Fitting a nanobody to an Imm33-like domain

How can a binder grip a surface that mixes greasy side chains, exposed backbone and acidic groups? Covering nonpolar atoms is generally favorable, but a polar group taken out of water needs a new partner. This site on an Imm33-like domain-containing protein poses that problem across strands, loops and a short stretch of helix.

The target sequence: MNERQRLICERYDLAPQAPEPMIALATGSLAQSPIYGTRVELPENGTISWFIHCGEHSTAVDFYQPLCTEHLLELLPEVIDYLYLPSGTRFIIDRDGHEDVWQDPE

The starting nanobody, 118 residues long: QVQLVESGGGLVQAGGSLRLSCVVSGSYSSYSSFGWYRQAPGKQRELVAAIEGNDGKYYVDSVKGRFTISKDNAKKTVYLQMNSLKPEDTADYFCNLEQVIGGLQSVWGQGTQVTVSS

Modelled complex:
Amino acid sequence: MNERQRLICERYDLAPQAPEPMIALATGSLAQSPIYGTRVELPENGTISWFIHCGEHSTAVDFYQPLCTEHLLELLPEVIDYLYLPSGTRFIIDRDGHEDVWQDPE
Amino acid sequence: QVQLVESGGGLVQAGGSLRLSCVVSGSYSSYSSFGWYRQAPGKQRELVAAIEGNDGKYYVDSVKGRFTISKDNAKKTVYLQMNSLKPEDTADYFCNLEQVIGGLQSVWGQGTQVTVSS
Repeated sequence: MNERQRLICERYDLAPQAPEPMIALATGSLAQSPIYGTRVELPENGTISWFIHCGEHSTAVDFYQPLCTEHLLELLPEVIDYLYLPSGTRFIIDRDGHEDVWQDPE
Repeated sequence: QVQLVESGGGLVQAGGSLRLSCVVSGSYSSYSSFGWYRQAPGKQRELVAAIEGNDGKYYVDSVKGRFTISKDNAKKTVYLQMNSLKPEDTADYFCNLEQVIGGLQSVWGQGTQVTVSS
């Protein structure tokens, strides 16, 4: 966990939770804005909690791809600072500094 | 219904090599990722290597340069070539399949034991 990741969790008064080494990313959406992240509770035998897309969400069966989390540094560096936000978190960010972070009421 | 069966584990001396295989039965998405995880006694399961649907690869730092993940789509088989084995590589090794089709679908094999003697 780096300093920026710690500060984001501190800003929203949330206990940090390390990301899994795998994520779900809509790689076809990367040119769009804003950037949306949702962290669900990891199921008992699950390996992916983060779902990230840009712009319009789609229910297409191939919208998300499972990818290695470390590849986000190259593919979508804007989300790196948010990855330690715990399960139940949603965020909306853009490339101009806009930031919305909140917890699902569940 | 997808099933994964690992093989290729065993006892090997430090510095030796093993090749793990994971045979996949059933249908899966071309966007699926495969991973090899390991779990040593008293430790949490850790991702060792992964191969993405686009052939992007990941290795945990402790195995970089020594382990190679690969897949053969015609044989529906995922491999982990393990070279220059060390005693700290001793663990139960599990094959994993991830796909996201309307939700997460995660499948695990039963594991194959690797023991590296000094």

Numbering runs sequentially along each chain rather than by an antibody scheme, and CDR1, CDR2 and CDR3 are the nanobody's binding loops. All structures and the effects of all replacements come from computational prediction, not from measurement. Each step alters the nanobody and is compared with the current lead, initially the starting design.

What does Y58N+E98D do? The variant ranks far worse. In the starting design, Y58 in CDR2 rests against the target's C68 and E70, while E98 in CDR3 hydrogen bonds to the target's T47 and lies against I48 and P66. Both replacements shorten a contacting side chain, but the variant cannot be placed reliably, so neither can be singled out.

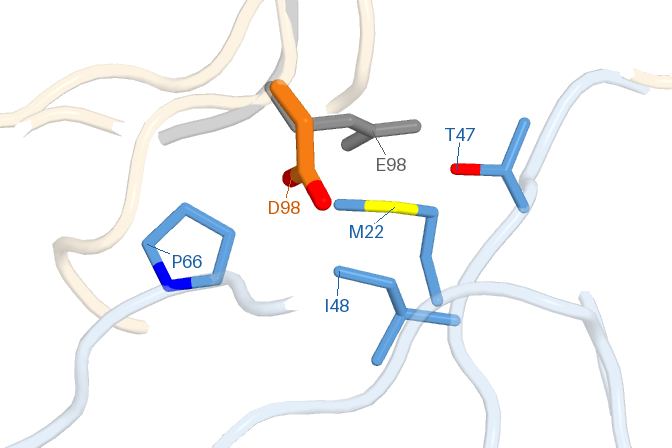
E98D, laid onto the earlier design's pose near target M22, T47, I48 and P66, with the old side chain gray, the new one orange and the target's residues blue. Each close-up shows one of several predicted models, with close polar atoms joined by dashes; the discussion ignores those that don't recur across predictions.

How does Y31H+S32E+S33G+I101R fare? It is a poorer predicted binder. In CDR1, H31 keeps the tyrosine's contacts with the target's D62 and Q65, and position 32 stays peripheral. G33 nearly loses touch with the target's P66, as does R101 in CDR3 with the target's V61. Thinner coverage of these nonpolar side chains may be the cost.

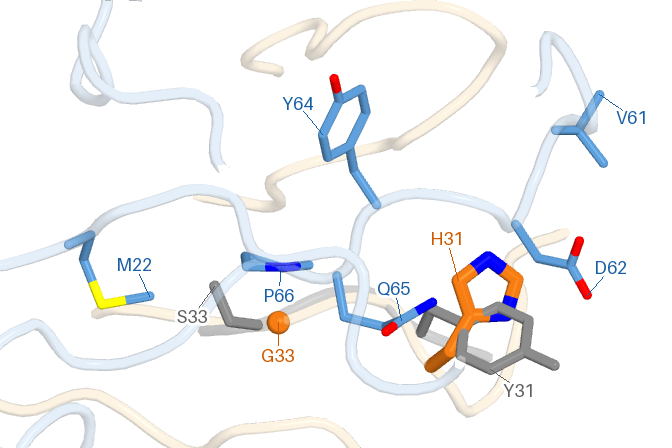
Y31H and S33G near target V61, D62, Q65 and P66.

What comes of S32A+E52D? This pair is predicted to diminish binding. Position 32 only grazes the target either way. In CDR2, D52 still meets the target's L67 and bonds to the backbone of C68, but lacks the glutamate's hydrogen bond to H71, plausibly because it is shorter. The binder's K57 also loses its backbone bond to that histidine, although G102 gains one to the target's V61.

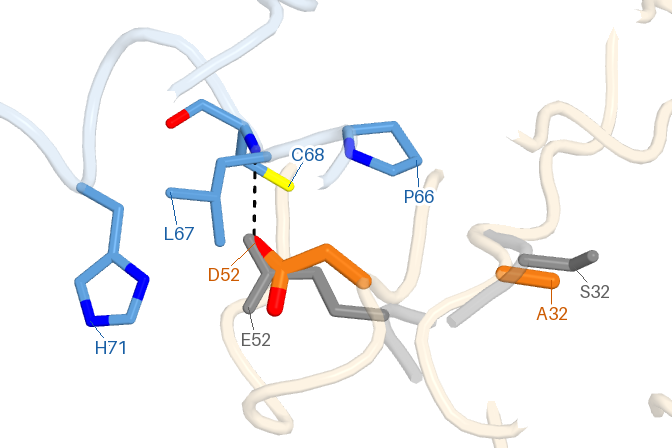
E52D and S32A near target P66, L67, C68 and H71.

And S33Y+K57Y+Y58F+L104P? The design is expected to be a much weaker binder, and no dependable complex emerges. A large ring at 33 may crowd the target's P66, while proline constrains CDR3 where L104 lay against the target's I48. These remain guesses, since the changes at CDR2 positions 57 and 58 come with them.

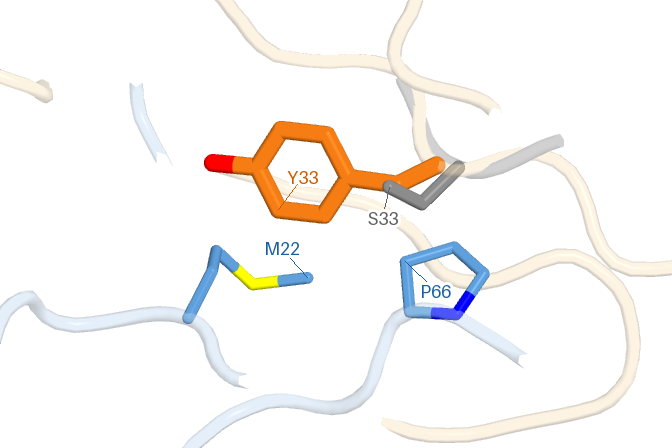
S33Y near target M22 and P66.

What is the effect of S33A alone? It is predicted to boost binding, and the variant becomes the current lead. Alanine sits against the target's P66 just as serine did. The likely advantage is chemical: a proline ring offers no hydrogen bond to a hydroxyl, whereas a methyl group suits its nonpolar face.

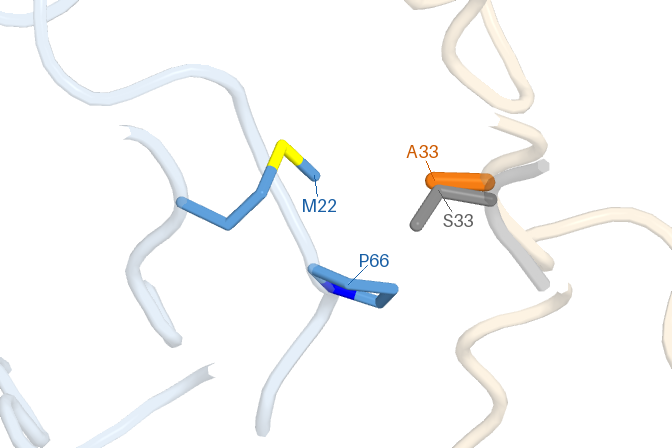
S33A near target M22 and P66.

Where does L104F+S106R in CDR3 leave the design? It ranks far worse. F104 adds the target's A24 and P66 to the leucine's contacts with I48 and F51. R106 lies along the target's P43, N45 and G46, a loop the serine only brushed. Meanwhile the binder's E98 no longer nestles against the target's T47. The extra bulk may disturb the fit, but the contacts do not explain so large a drop.

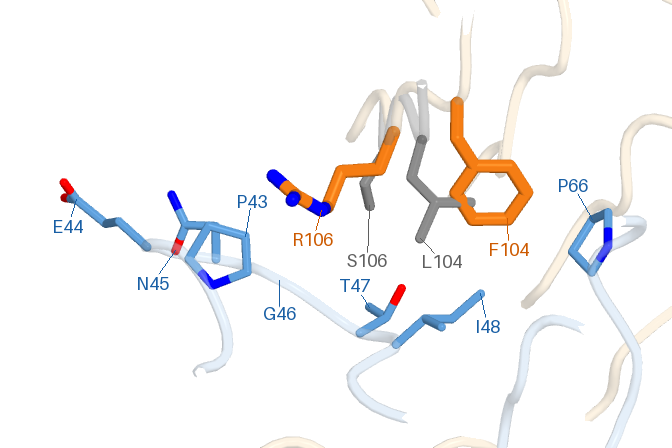
L104F and S106R near target P43, N45, G46, I48 and P66.

How about E98D+V100I, also in CDR3? The result is a better predicted binder, and both replacements are carried forward. D98 keeps the hydrogen bond to the target's T47. Where valine met only the target's Y64, I100 also reaches A24, Q65 and P66. Fuller coverage of this largely nonpolar patch is a plausible cause, though the two changes are not separated. E98D, also present in the first step, is evidently tolerable here.

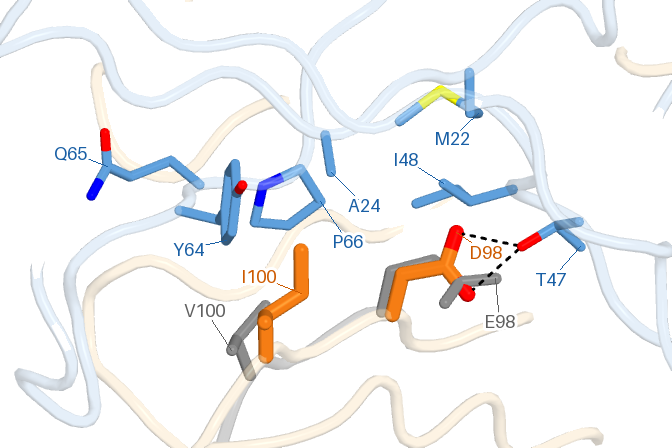
V100I and E98D near target A24, T47, I48, Y64, Q65 and P66.

What happens with I101V+S106D? The variant is expected to be a weaker binder. Position 101 by now only skims the target's V61, with either side chain. D106 makes new hydrogen bonds to the target's T47, including its backbone, but the backbone bond between the binder's G102 and the target's V61 disappears. With D98 already at T47, a second carboxylate may bring repulsion.

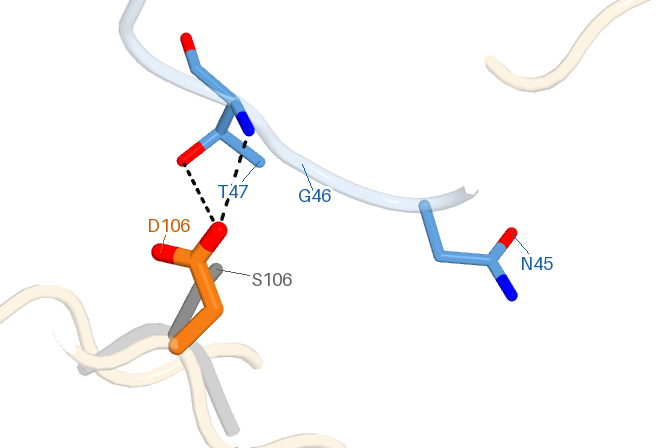
S106D near target N45, G46 and T47.

What does A33Y+D98Y+Q99Y+I100L yield? It is a far poorer predicted binder, with no trustworthy placement on the target. The binder's positions 33, 98 and 100 all border the target's P66, and Q99 is at its fringe. Three new aromatic rings there probably overfill the space, though no single replacement can be blamed.

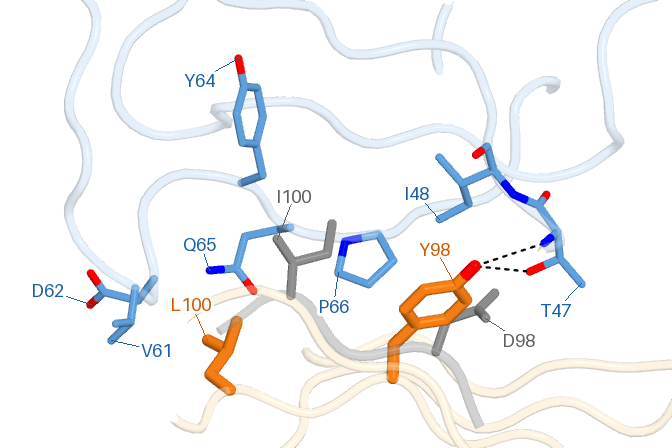
D98Y and I100L near target T47, I48, Y64, Q65 and P66.

What about I101V by itself? It ranks about the same, and the current lead stays. Both side chains make only glancing contact with the target's V61, so the missing carbon seems unimportant. This points to S106D as the likely liability in the earlier pair, at least in that sequence.

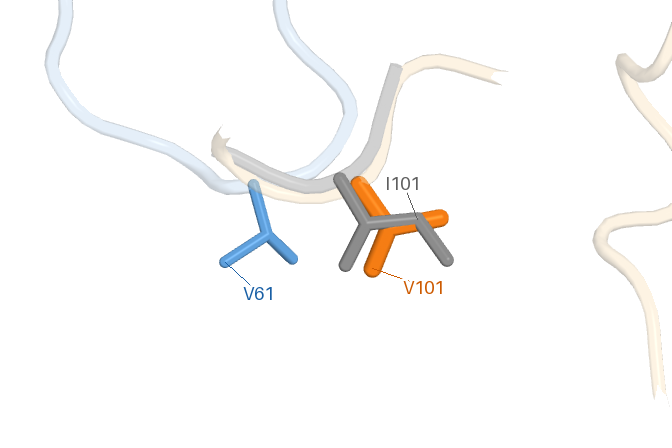
I101V near target V61.

How does N54L+G56A+Y58R+N96S compare? It is predicted to diminish binding sharply. In CDR2, R58 forms a salt bridge with the target's E74 but leaves E70, and L54 finds the target's T27 and Q65. A56 and S96 lose even the faint contacts of their predecessors. The binder's K57 and G102 give up their backbone bonds to the target's H71 and V61, while G53 gains one to P66. The pattern suggests a shifted fit that the salt bridge cannot repay.

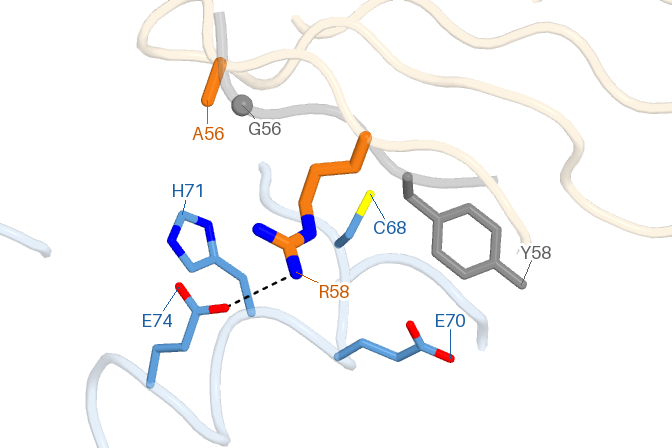
Y58R and G56A near target C68, E70, H71 and E74.

What follows from Y31V+Y58H+N96I+I100L? The design ranks worse. H58 adds a hydrogen bond to the target's E70, L100 adds contact with the target's F51, and I96 remains marginal. However, the smaller V31 no longer reaches the target's D62, G102 loses its bond to the target's V61, and framework L47 parts from the target's M22. These losses may outweigh the gains.

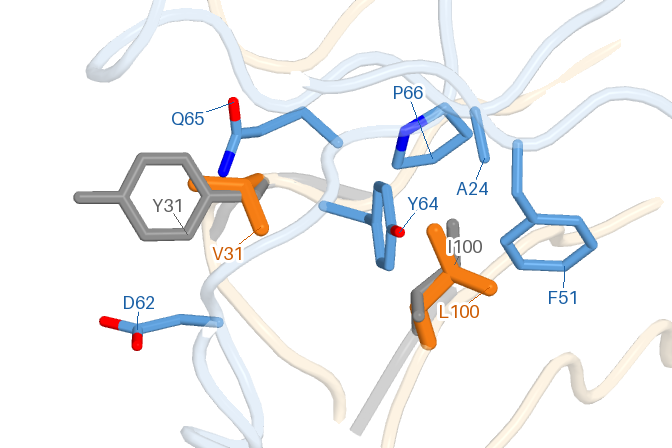
I100L and Y31V near target A24, F51, D62, Y64, Q65 and P66.

What is the outcome of G56R+K57T+D98V+S106D? The variant is expected to be a stronger binder and becomes the current lead with all four replacements. R56 lies against the target's H71 and forms a salt bridge with E74, out of glycine's reach. T57 preserves the backbone bond to the target's H71. V98 gives up the hydrogen bond to the target's T47 but offers a nonpolar surface to I48 and P66, while D106 takes over bonding to T47. The binder's L104 also gains contact with the target's F51. Removing the acid at 98 may be why D106 is now acceptable, although no replacement is isolated.

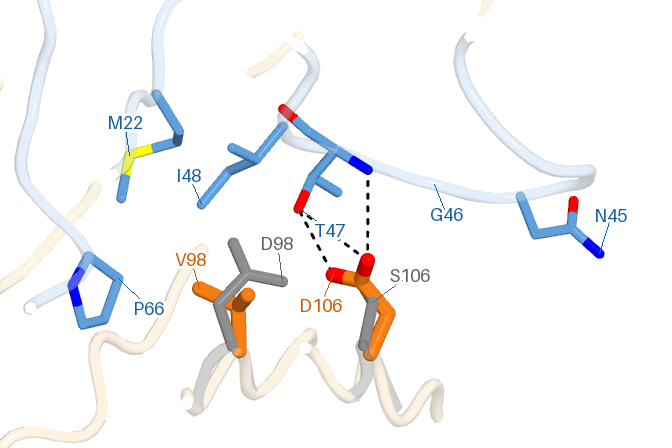
D98V and S106D near target G46, T47, I48 and P66.

How does Y31F+R56G+Y58W+D106G turn out? It is a poorer predicted binder. F31 keeps the tyrosine's contacts, and W58 adds contact with the target's H71 and a hydrogen bond to E70. The glycines, however, forfeit the salt bridge to the target's E74 and the bonds to T47, and the binder's Y37, L47 and L104 each lose a contact. Losing polar anchors on both flanks is a reasonable explanation.

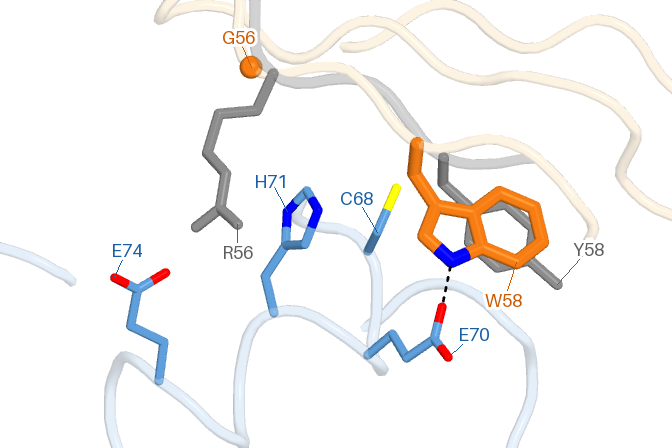
Y58W and R56G near target C68, E70, H71 and E74.

What does E52D do on its own? It is predicted to diminish binding. The aspartate still touches the target's L67 but loses the hydrogen bonds to H71 and the backbone of C68. Because the charge is unchanged, reach appears to be what matters, consistent with the H71 bond missing from the earlier D52 variant.

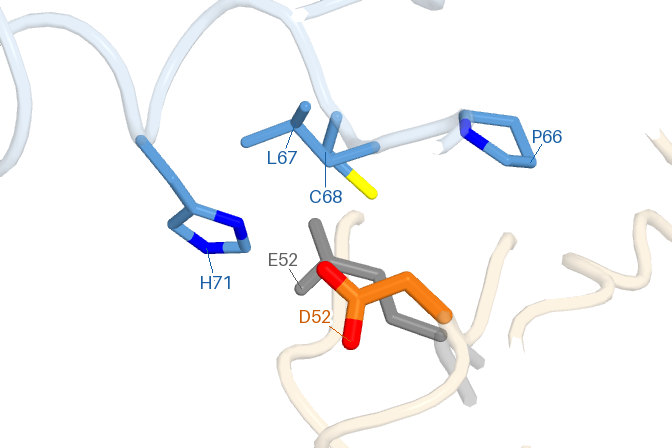
E52D near target P66, L67, C68 and H71.

And Y58F+N96H+G102A+D106G? This combination ranks worse. F58 covers the target's C68 and E70 as tyrosine did, and H96 gains a hydrogen bond to the target's T47. But G106 surrenders the aspartate's hold on that loop, and A102 lacks the backbone bond to the target's V61, perhaps because that bond needs glycine's flexibility.

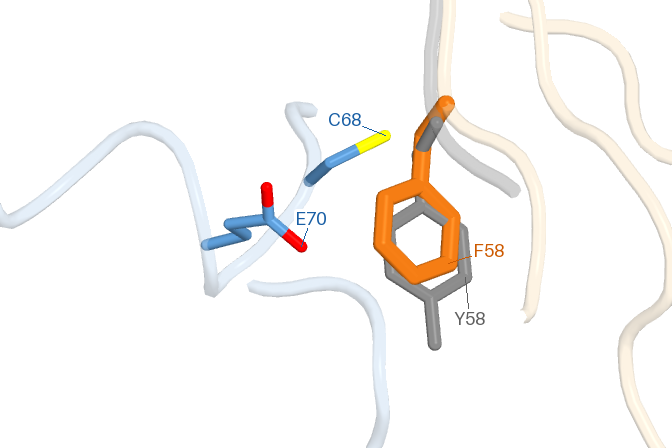
Y58F near target C68 and E70.

What results from A33S+V98E+I100V+D106S? Returning these positions to their starting residues gives a far poorer predicted binder. S33 puts a hydroxyl back beside the target's P66, and V100 retreats to the target's Y64 alone. E98 regains its bond to the target's T47, but the bonds from positions 106 and 102 are lost. R56 and T57 remain, so they apparently cannot sustain the improvement alone.

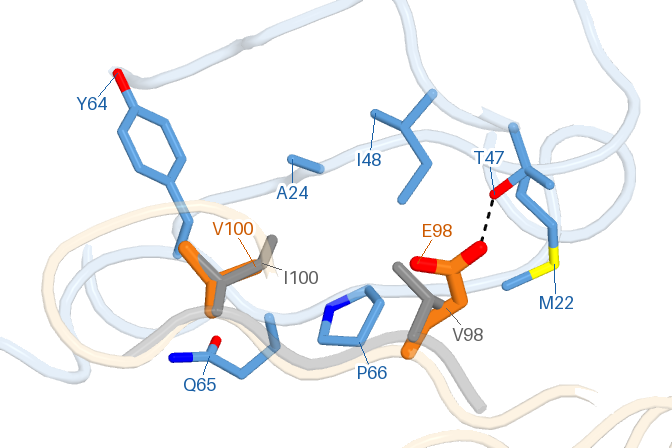
I100V and V98E near target A24, T47, I48, Y64, Q65 and P66.

How does Y58M fare? Predicted binding is essentially unchanged, and the current lead is kept. Methionine covers the target's C68 and E70 as tyrosine did, although framework Y37 and L47 lose contact with the target's T47 and M22. An aromatic ring therefore seems optional at this position.

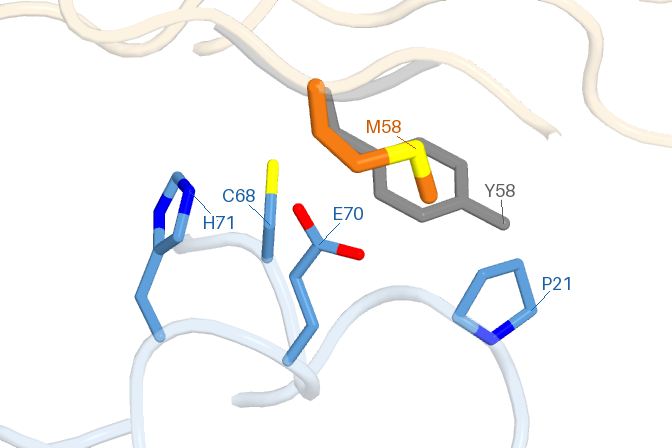
Y58M near target P21, C68, E70 and H71.

The best design overall carries S33A+G56R+K57T+E98V+V100I+S106D. It ranks far better than the start, and its interface is predicted with confidence.

Its sequence: QVQLVESGGGLVQAGGSLRLSCVVSGSYSSYSAFGWYRQAPGKQRELVAAIEGNDRTYYVDSVKGRFTISKDNAKKTVYLQMNSLKPEDTADYFCNLVQIIGGLQDVWGQGTQVTVSS

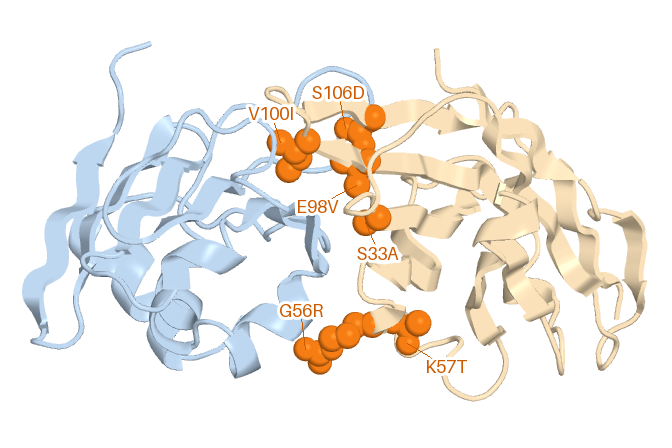
The whole final complex, with the target pale blue, the binder pale orange and side chains that differ from the start as orange spheres.

So what does this target want from a binder? Around the target's P66, I48, A24 and Y64, the predictions favor modestly sized nonpolar side chains: alanine at binder position 33, valine at 98, isoleucine at 100 and leucine at 104. At the target's helix, they favor the full reach of E52 to H71 and the C68 backbone, with R56 pairing with E74. On the other flank, they favor D106 bonding to the target's T47 when position 98 is not acidic. Only the preferences at 33 and 52 rest on single replacements, and the others are inferred from combinations.

The favored design also keeps Y31 against the target's D62 and Q65, the backbone bonds from positions 57 and 102, and framework contacts from Y37, L47 and W108. Position 58 accepts tyrosine or methionine, and 101 accepts isoleucine or valine. The predictions argue against new aromatic bulk around the target's P66, a shortened acid at 52, and acids at both 98 and 106. They also caution against counting on an added hydrogen bond or salt bridge when existing contacts are lost in exchange.